Nanobody mutations at the surface of YtxJ

The starting nanobody covers a partly hydrophobic helix and nearby acidic loops on its target, the bacillithiol system protein YtxJ from Bacteroidota. All structures here are models, and every outcome is computed rather than measured.

Target: MNWKNITSVTQLDDIIADNQVHAIFKHSTRCPVSSMAKRSLEFNEDLLPEGASIFYLDLIAHRDVSNAIAEKWNIRHESPQVLVIKGTEALYNASHENIDMADIAKFFSS

Starting nanobody: EVQLVESGGGLVQPGGSLRLSCAASGFTSDKAILGWFRQAPGQEREFVAAILLRYGITDYSDSAEGRFTISRDNAKNTVYLQMNSLKPEDTGVYFCARIISSDGGVSSYVWGQGTQVTVSS

Folding the sequences together gives this model.
């Protein structure tokens, strides 16, 4: 899995300006459900186009970024959570046990 | 209603093996995460292993890795814990649990009644 770390709010501006479909996974490193969600995404990485990446946010280390994501895309924070976005538009989100690559990958193949 | 029934506990000598079973009922979703926890006297319950039913993806505590194997049989809605190379510190009550996340990311659990595992010579 090609994880791209988000460690600052300014990286969100770059993601918006890119104006491509992206996924952002918000991970709580001490939560068993979040750890299993991460493993599940990795297990099914082949559903993504070759070379595709998912952005990764450590929620414990970067609460400021988590708050900014909720504001920029107007999606209530959950932990764990995945968002699929393009520019300022939120195309999809899922939380907790509902995080499944099969539902996310659909947005990357057009 | 979710119900979890553990079996397979008992007394075993150090270096021995046990296989625990957890029969689950009251849900049909294969998105469920089931796990095993254990509790020694005077201690809090500690995580042992978990499995995501849909894909068979597993996670283990440091103390369990290499010695314990969690597995599932989705047709029977049952999970197992194969415990090898048992040590006295593995003694405790072993609980099957459904692991659930709620709003705010707090884990919650549905617990079975537990099965006693005693490792002693």
């Amino acid at each position: 899995m090609n994880w791209k770390n988000i460690t600052s709010v300014t990286q969100l501006d770059d993601i918006i300006a890119d104006n491509q479909v992206h996924a952002i996974f918000k991970h709580s490193t001490r939560c068993p459900v979040s750890s299993m969600a991460k493993r599940s995404l990795e297990f099914n990485e082949d559903l993504l186009p070759e070379g595709a990446s998912i952005f990764y946010l450590d929620l414990i280390a970067h609460r400021d970024v988590s708050n900014a994501i909720a504001e920029k895309w107007n999606i209530r924070h959950e932990s764990p959570q995945v968002l699929v976005i393009k520019g300022t538009e939120a195309l999809y989100n899922a939380s907790h046990e509902n995080i499944d690559m099969a539902d996310i990958a659909k947005f990357f193949s057009s | 209603e979710v119900q979890l029934v553990e079996s397979g506990g008992g007394l075993v000598q150090p270096g021995g093996s046990l296989r625990l079973s957890c029969a689950a009922s009251g849900f049909t979703s294969d998105k469920a995460i089931l796990g095993w926890f254990r509790q020694a006297p005077g201690q809090e319950r500690e995580f042992v292993a978990a499995i995501l039913l849909r894909y068979g993806i597993t996670d283990y505590s440091d103390s369990a890795e290499g010695r314990f194997t969690i597995s599932r049989d989705n047709a029977k809605n049952t999970v197992y814990l194969q415990m090898n190379s048992l040590k006295p510190e593995d003694t405790g009550v072993y609980f099957c649990a459904r692991i659930i996340s709620s709003d705010g990311g707090v884990s919650s659990y549905v617990w079975g009644q537990g099965t006693q595992v005693t490792v002693s010579s």

Numbering is sequential along each chain, not by an antibody scheme. Each trial mutates the working design, the best binder so far, and is compared with it.

Trial 1. Binder Tyr55 touches target Phe43, Asn44 and Asp100; Ile57 covers target Met36, Arg39, Ser40 and Phe43; Asp103 faces target Glu78. What do Tyr55Gln and Ile57Gln in CDR2 do alongside Asp103His in CDR3? Prediction: Computed binding goes down sharply. No reliable complex emerges, so lost hydrophobic packing is only a possible cause.

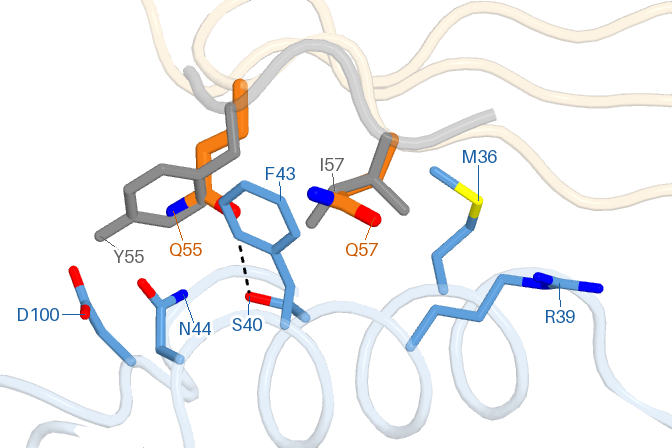
Ile57Gln and Tyr55Gln near target Met36, Phe43 and Asp100, with old side chains gray, new ones orange and target residues blue. Only one of the repeated predictions is pictured each time, with dashes for its possible hydrogen bonds; some don't hold up in repeat predictions, and the text doesn't count them.

Trial 2. What follows Leu52Tyr and Ser101Tyr, where the leucine touches target Met36, and the serine meets target Val33 and hydrogen-bonds to target His96? Prediction: Predicted affinity falls steeply. Tyr52 adds target Ser40, while Tyr101 keeps only packing against target His96. Either ring may be too bulky.

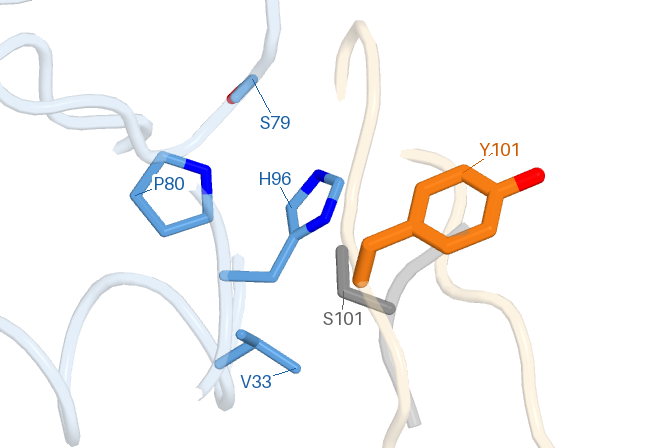
Ser101Tyr beside target Val33 and His96.

Trial 3. Binder Lys31 in CDR1 grazes target Glu97 and Asn98, and Asp103 sits near like-charged target Glu78. What about Lys31Arg with Asp103Asn? Prediction: Computed binding holds about level. Arg31 forms salt bridges with target Asp100 and Asp103, and Asn103 rests against target Glu78. These contacts do not explain the lack of gain.

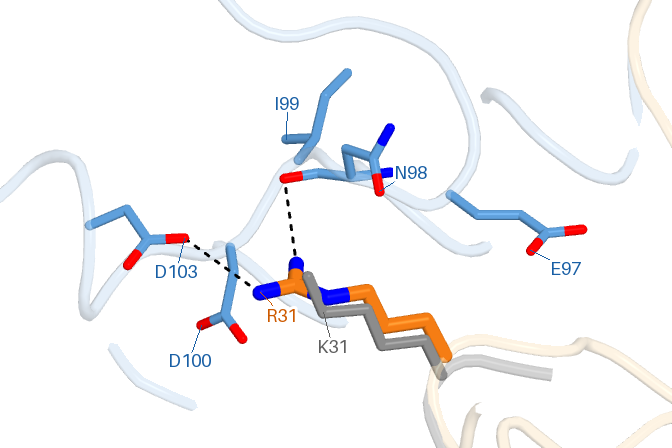
Lys31Arg with target Asn98, Asp100 and Asp103.

Trial 4. Binder Ile33 lies against target Val33 and Met36, and Ser101 bonds to target His96. How do Ile33Tyr and Ser101Asp fare? Prediction: Predicted affinity barely moves. Tyr33 also reaches target Glu97, while Asp101 loses the hydrogen bond and target Val33. Gains and losses may cancel.

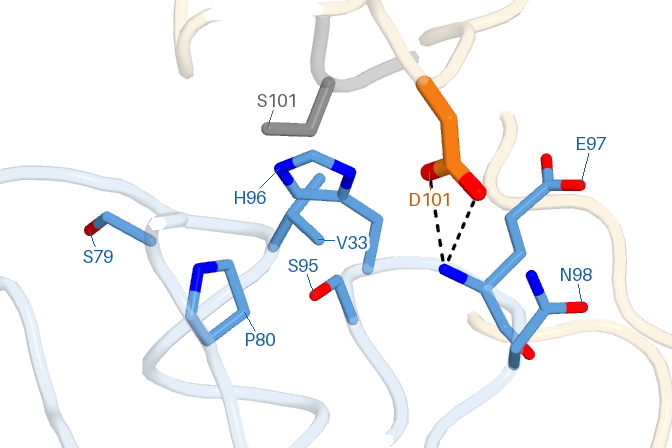
Ser101Asp near target Val33, His96 and Glu97.

Trial 5. What if Asp59Tyr replaces the binder's salt-bridge partner for target Arg39? Prediction: Computed binding goes down. The ring spreads over target Pro32, Ser35, Met36 and Arg39, but broader packing apparently cannot replace the charge pair.

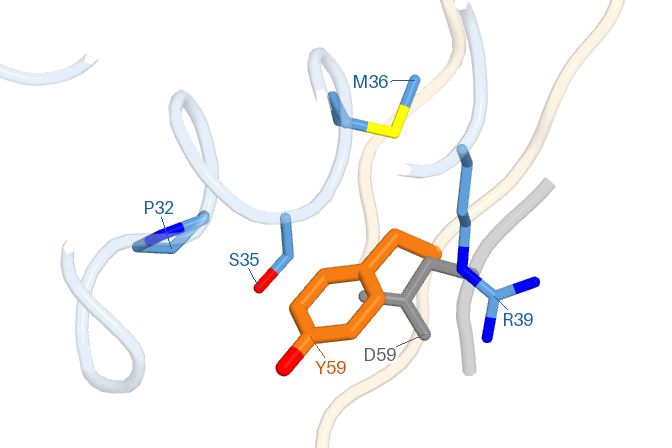
Asp59Tyr with target Pro32, Ser35, Met36 and Arg39.

Trial 6. Binder Ile57 covers the target helix, and Ser101 bonds to target His96. What comes of Ile57Val with Ser101Ala? Prediction: Predicted affinity rises, and both mutations enter the working design. Val57 releases target Ser40, Ala101 keeps its packing without the bond, and binder Lys31 gains a hydrogen bond to target Asn98. Small nonpolar residues may fit better, though neither is tested alone.

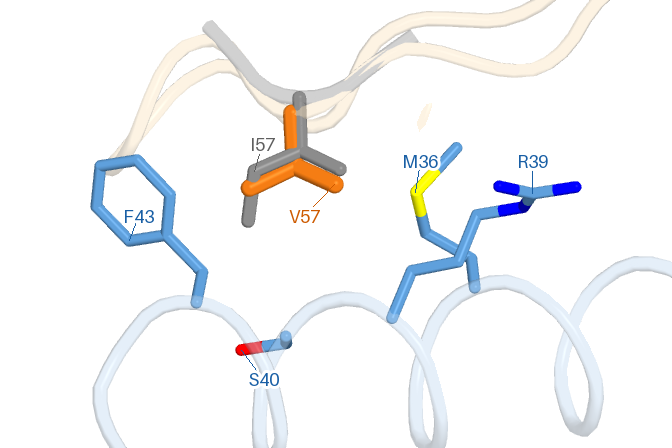
Ile57Val beside target Met36, Arg39, Ser40 and Phe43.

Trial 7. Binder Leu52 and Val57 share target Met36, and the valine also touches target Arg39 and Phe43. What do Leu52Tyr and Val57Leu do? Prediction: Predicted affinity falls. Tyr52 bonds to the backbone of target Glu97, but Leu57 trades target Met36 and Arg39 for Ser40. Extra bulk may disturb the fit against the helix.

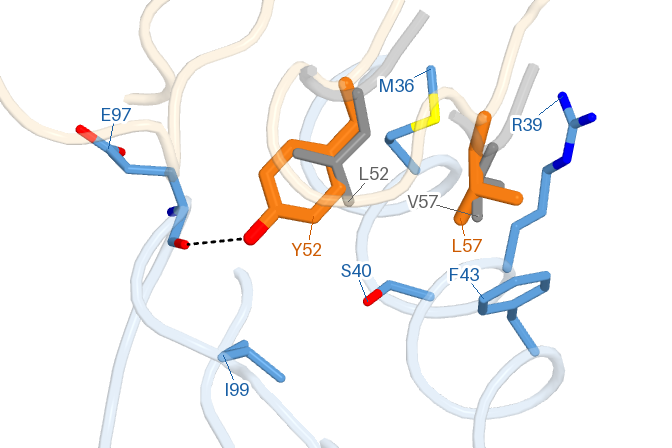
Val57Leu and Leu52Tyr near target Met36, Phe43 and Glu97.

Trial 8. Binder Lys31 bonds to target Asn98, Tyr55 bonds to target Asp100, and Ser107 skims target Cys31 through Val33. What about Lys31Asn, Tyr55Leu and Ser107Met? Prediction: Computed binding goes far down. Asn31 preserves its bond and Met107 packs more closely, but Leu55 hardly reaches the target. Losing the tyrosine is a plausible, unisolated cause.

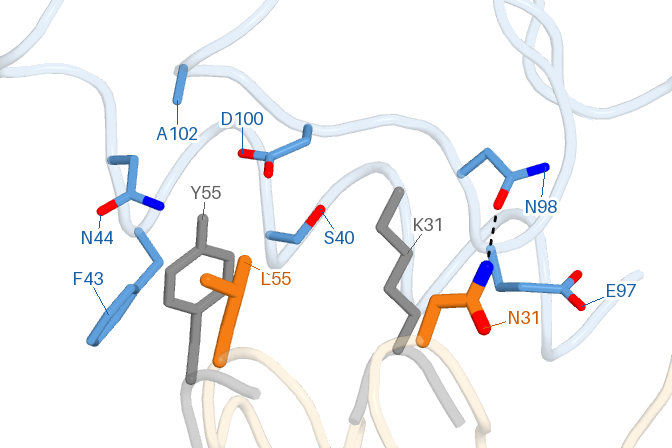
Tyr55Leu and Lys31Asn with target Phe43, Asn98 and Asp100.

Trial 9. Binder Asp103 now pairs with target Arg76 while still near target Glu78. What does Asp103Asn do alone? Prediction: Predicted affinity is essentially unchanged. The asparagine only brushes both, so removing the charge may cancel an attraction and a repulsion together.

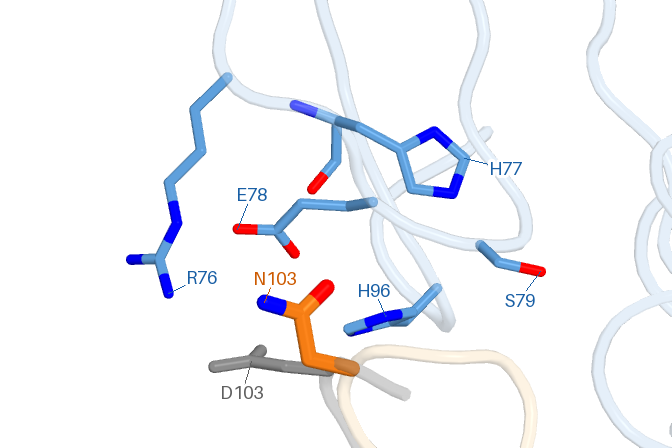
Asp103Asn near target Arg76, Glu78 and His96.

Trial 10. Binder Asp103 lies by those same charges, while Gly104 and Val106 lack lasting target contacts. What happens with Asp103Asn, Gly104Asp and Val106Gly? Prediction: Computed binding goes up, and all three are kept. Asn103 hydrogen-bonds to target His77, Ser79 and His96, and Gly106 grazes target Cys31. The backbones of Asp104 and Gly105 bond to target Arg63 and Ser28, respectively. Since Asp103Asn alone changes little, the combination probably lets CDR3 settle differently.

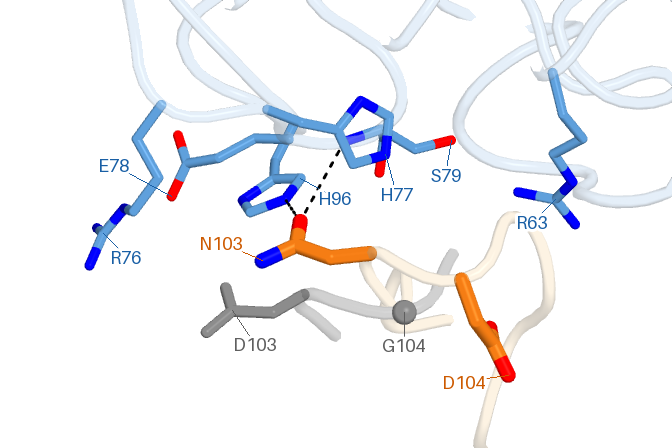
Asp103Asn and Gly104Asp with target Arg63, His77, Ser79 and His96.

Trial 11. What does Ser102Arg do where the serine only brushes target Ser79? Prediction: Predicted affinity rises, and Arg102 joins the working design. Its contact is just as faint, so direct contacts leave the gain unexplained.

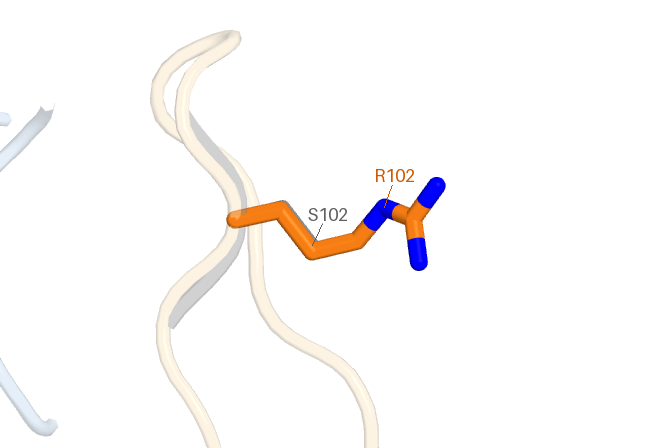
Ser102Arg, with no target residue close enough to draw.

Trial 12. Binder Asp59 pairs with target Arg39, Ile99 touches target Pro32 and Val33, and Ala101 meets target Val33 and His96. How do Asp59Tyr, Ile99Lys and Ala101Thr fare? Prediction: Computed binding goes down steeply. The binder shifts and the salt bridge disappears. Lys99 loses target Pro32, and Thr101 bonds to target His96 but leaves target Val33. Asp59Tyr, unfavorable alone, probably contributes, as may a charge beside nonpolar surface.

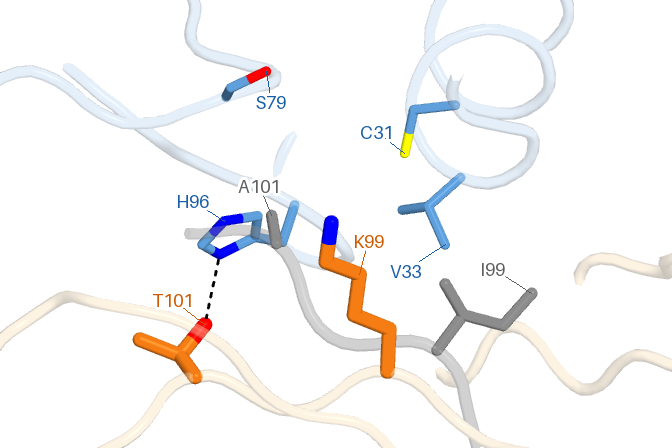
Ala101Thr and Ile99Lys near target Val33 and His96, with the old binder laid onto the new pose.

Trial 13. Binder Lys31 touches target Glu97 and bonds to target Asn98. What does Lys31Arg do by itself? Prediction: Predicted affinity stays about the same, and lysine remains. Arginine again bridges to target Asp100 and Asp103, perhaps only repaying the cost of displacing water from those charges.

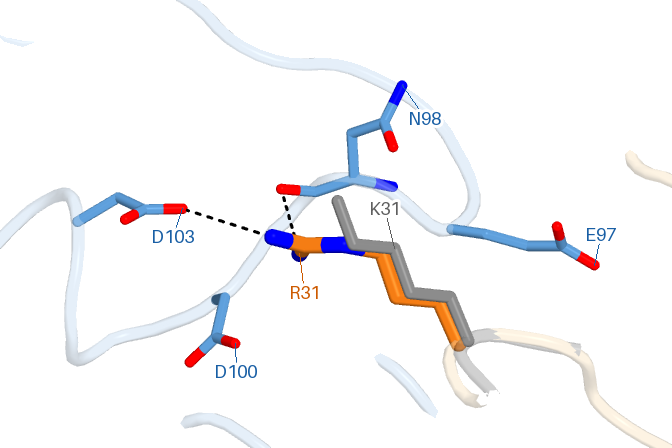
Lys31Arg beside target Glu97, Asn98, Asp100 and Asp103.

Trial 14. What follows Lys31Ser and Gly105Ala, where the lysine bonds to target Asn98 and the glycine backbone to target Ser28? Prediction: Computed binding goes down. Both bonds vanish, and binder Asp104 turns from target Arg63 to target His77 and Ser79. Serine may be too short, or alanine may distort the loop.

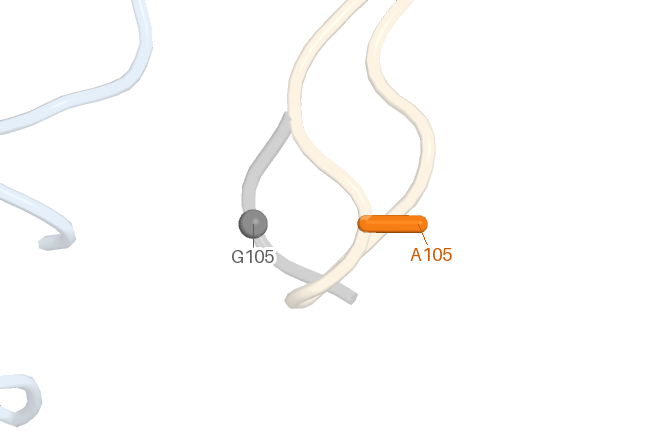
Gly105Ala, with the old binder laid onto the new pose and no target residue near enough to draw.

Trial 15. Binder Tyr55 rests on target Phe43 and bonds to target Asp100, while Ser107 skims target Arg30 through Pro32. What about Tyr55Trp with Ser107Asp? Prediction: Predicted affinity falls sharply. Trp55 touches target Phe43 and Asn44 but lacks the bond, and Asp107 meets target Pro32. The missing hydroxyl or the poorly matched charge could be responsible.

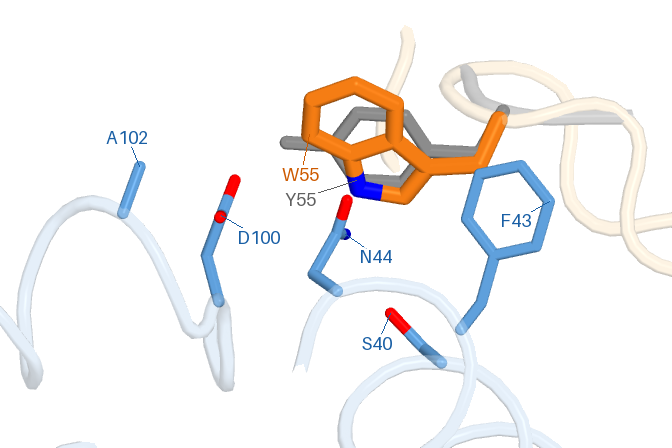
Tyr55Trp near target Phe43, Asn44 and Asp100.

Trial 16. Binder Ile33 touches target Val33 and Met36, and Ile100 grazes target Val33. What do Ile33Val and Ile100Tyr do? Prediction: Computed binding goes up, and both are kept. Their own contacts are unchanged, but binder Tyr55 gains target Ser40, and binder Asp59 replaces Val57 against target Met36. A subtle repacking may explain the gain, which cannot be assigned to either mutation.

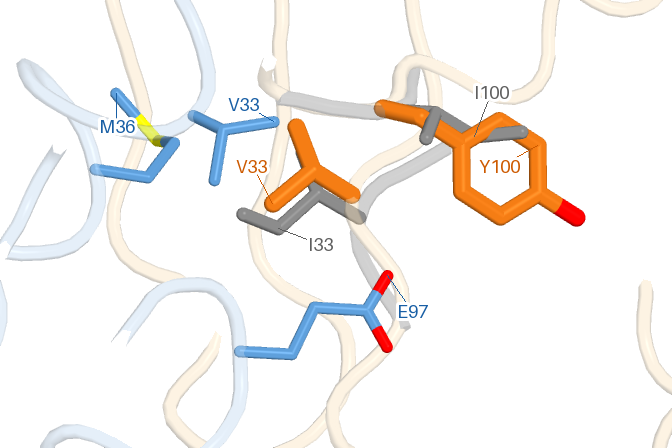
Ile33Val and Ile100Tyr with target Val33, Met36 and Glu97.

The best design carries Ile33Val, Ile57Val, Ile100Tyr, Ser101Ala, Ser102Arg, Asp103Asn, Gly104Asp and Val106Gly, and its predicted affinity is far above that of the start.

Final nanobody: EVQLVESGGGLVQPGGSLRLSCAASGFTSDKAVLGWFRQAPGQEREFVAAILLRYGVTDYSDSAEGRFTISRDNAKNTVYLQMNSLKPEDTGVYFCARIYARNDGGSSYVWGQGTQVTVSS

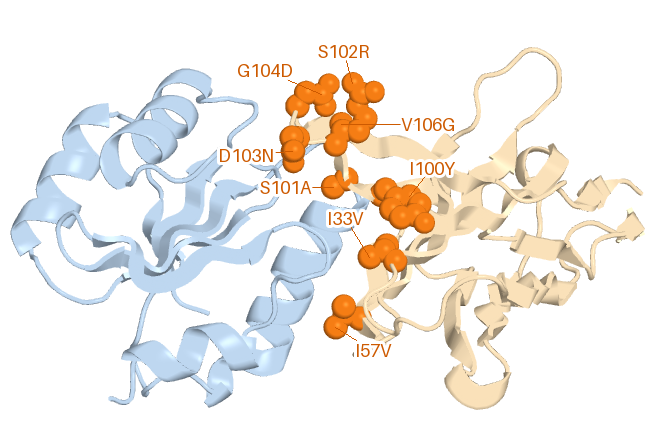
The final complex, with the target pale blue, the binder pale orange and side chains that differ from the start as orange spheres.

What does YtxJ want from a binder? Along the target helix, the predictions favor modestly sized nonpolar side chains at binder positions 33, 52, 57, 99 and 101. They also favor binder Tyr55, whose ring meets target Phe43 while its hydroxyl reaches target Asp100, and binder Asp59 opposite target Arg39.

At the target loops, they favor a long basic residue at binder position 31, arginine at 102, and a CDR3 stretch of Asn103, Asp104, Gly105 and Gly106 that offers backbone hydrogen bonds. Binder Arg54 and Arg98 pair with target Asp100 and Glu97, though neither is varied.

The predictions most directly disfavor trading binder Asp59 for tyrosine. On evidence from combined mutations only, they also argue against replacing binder Tyr55, placing rings at 52 or 101, charging 99 or 107, and enlarging Gly105.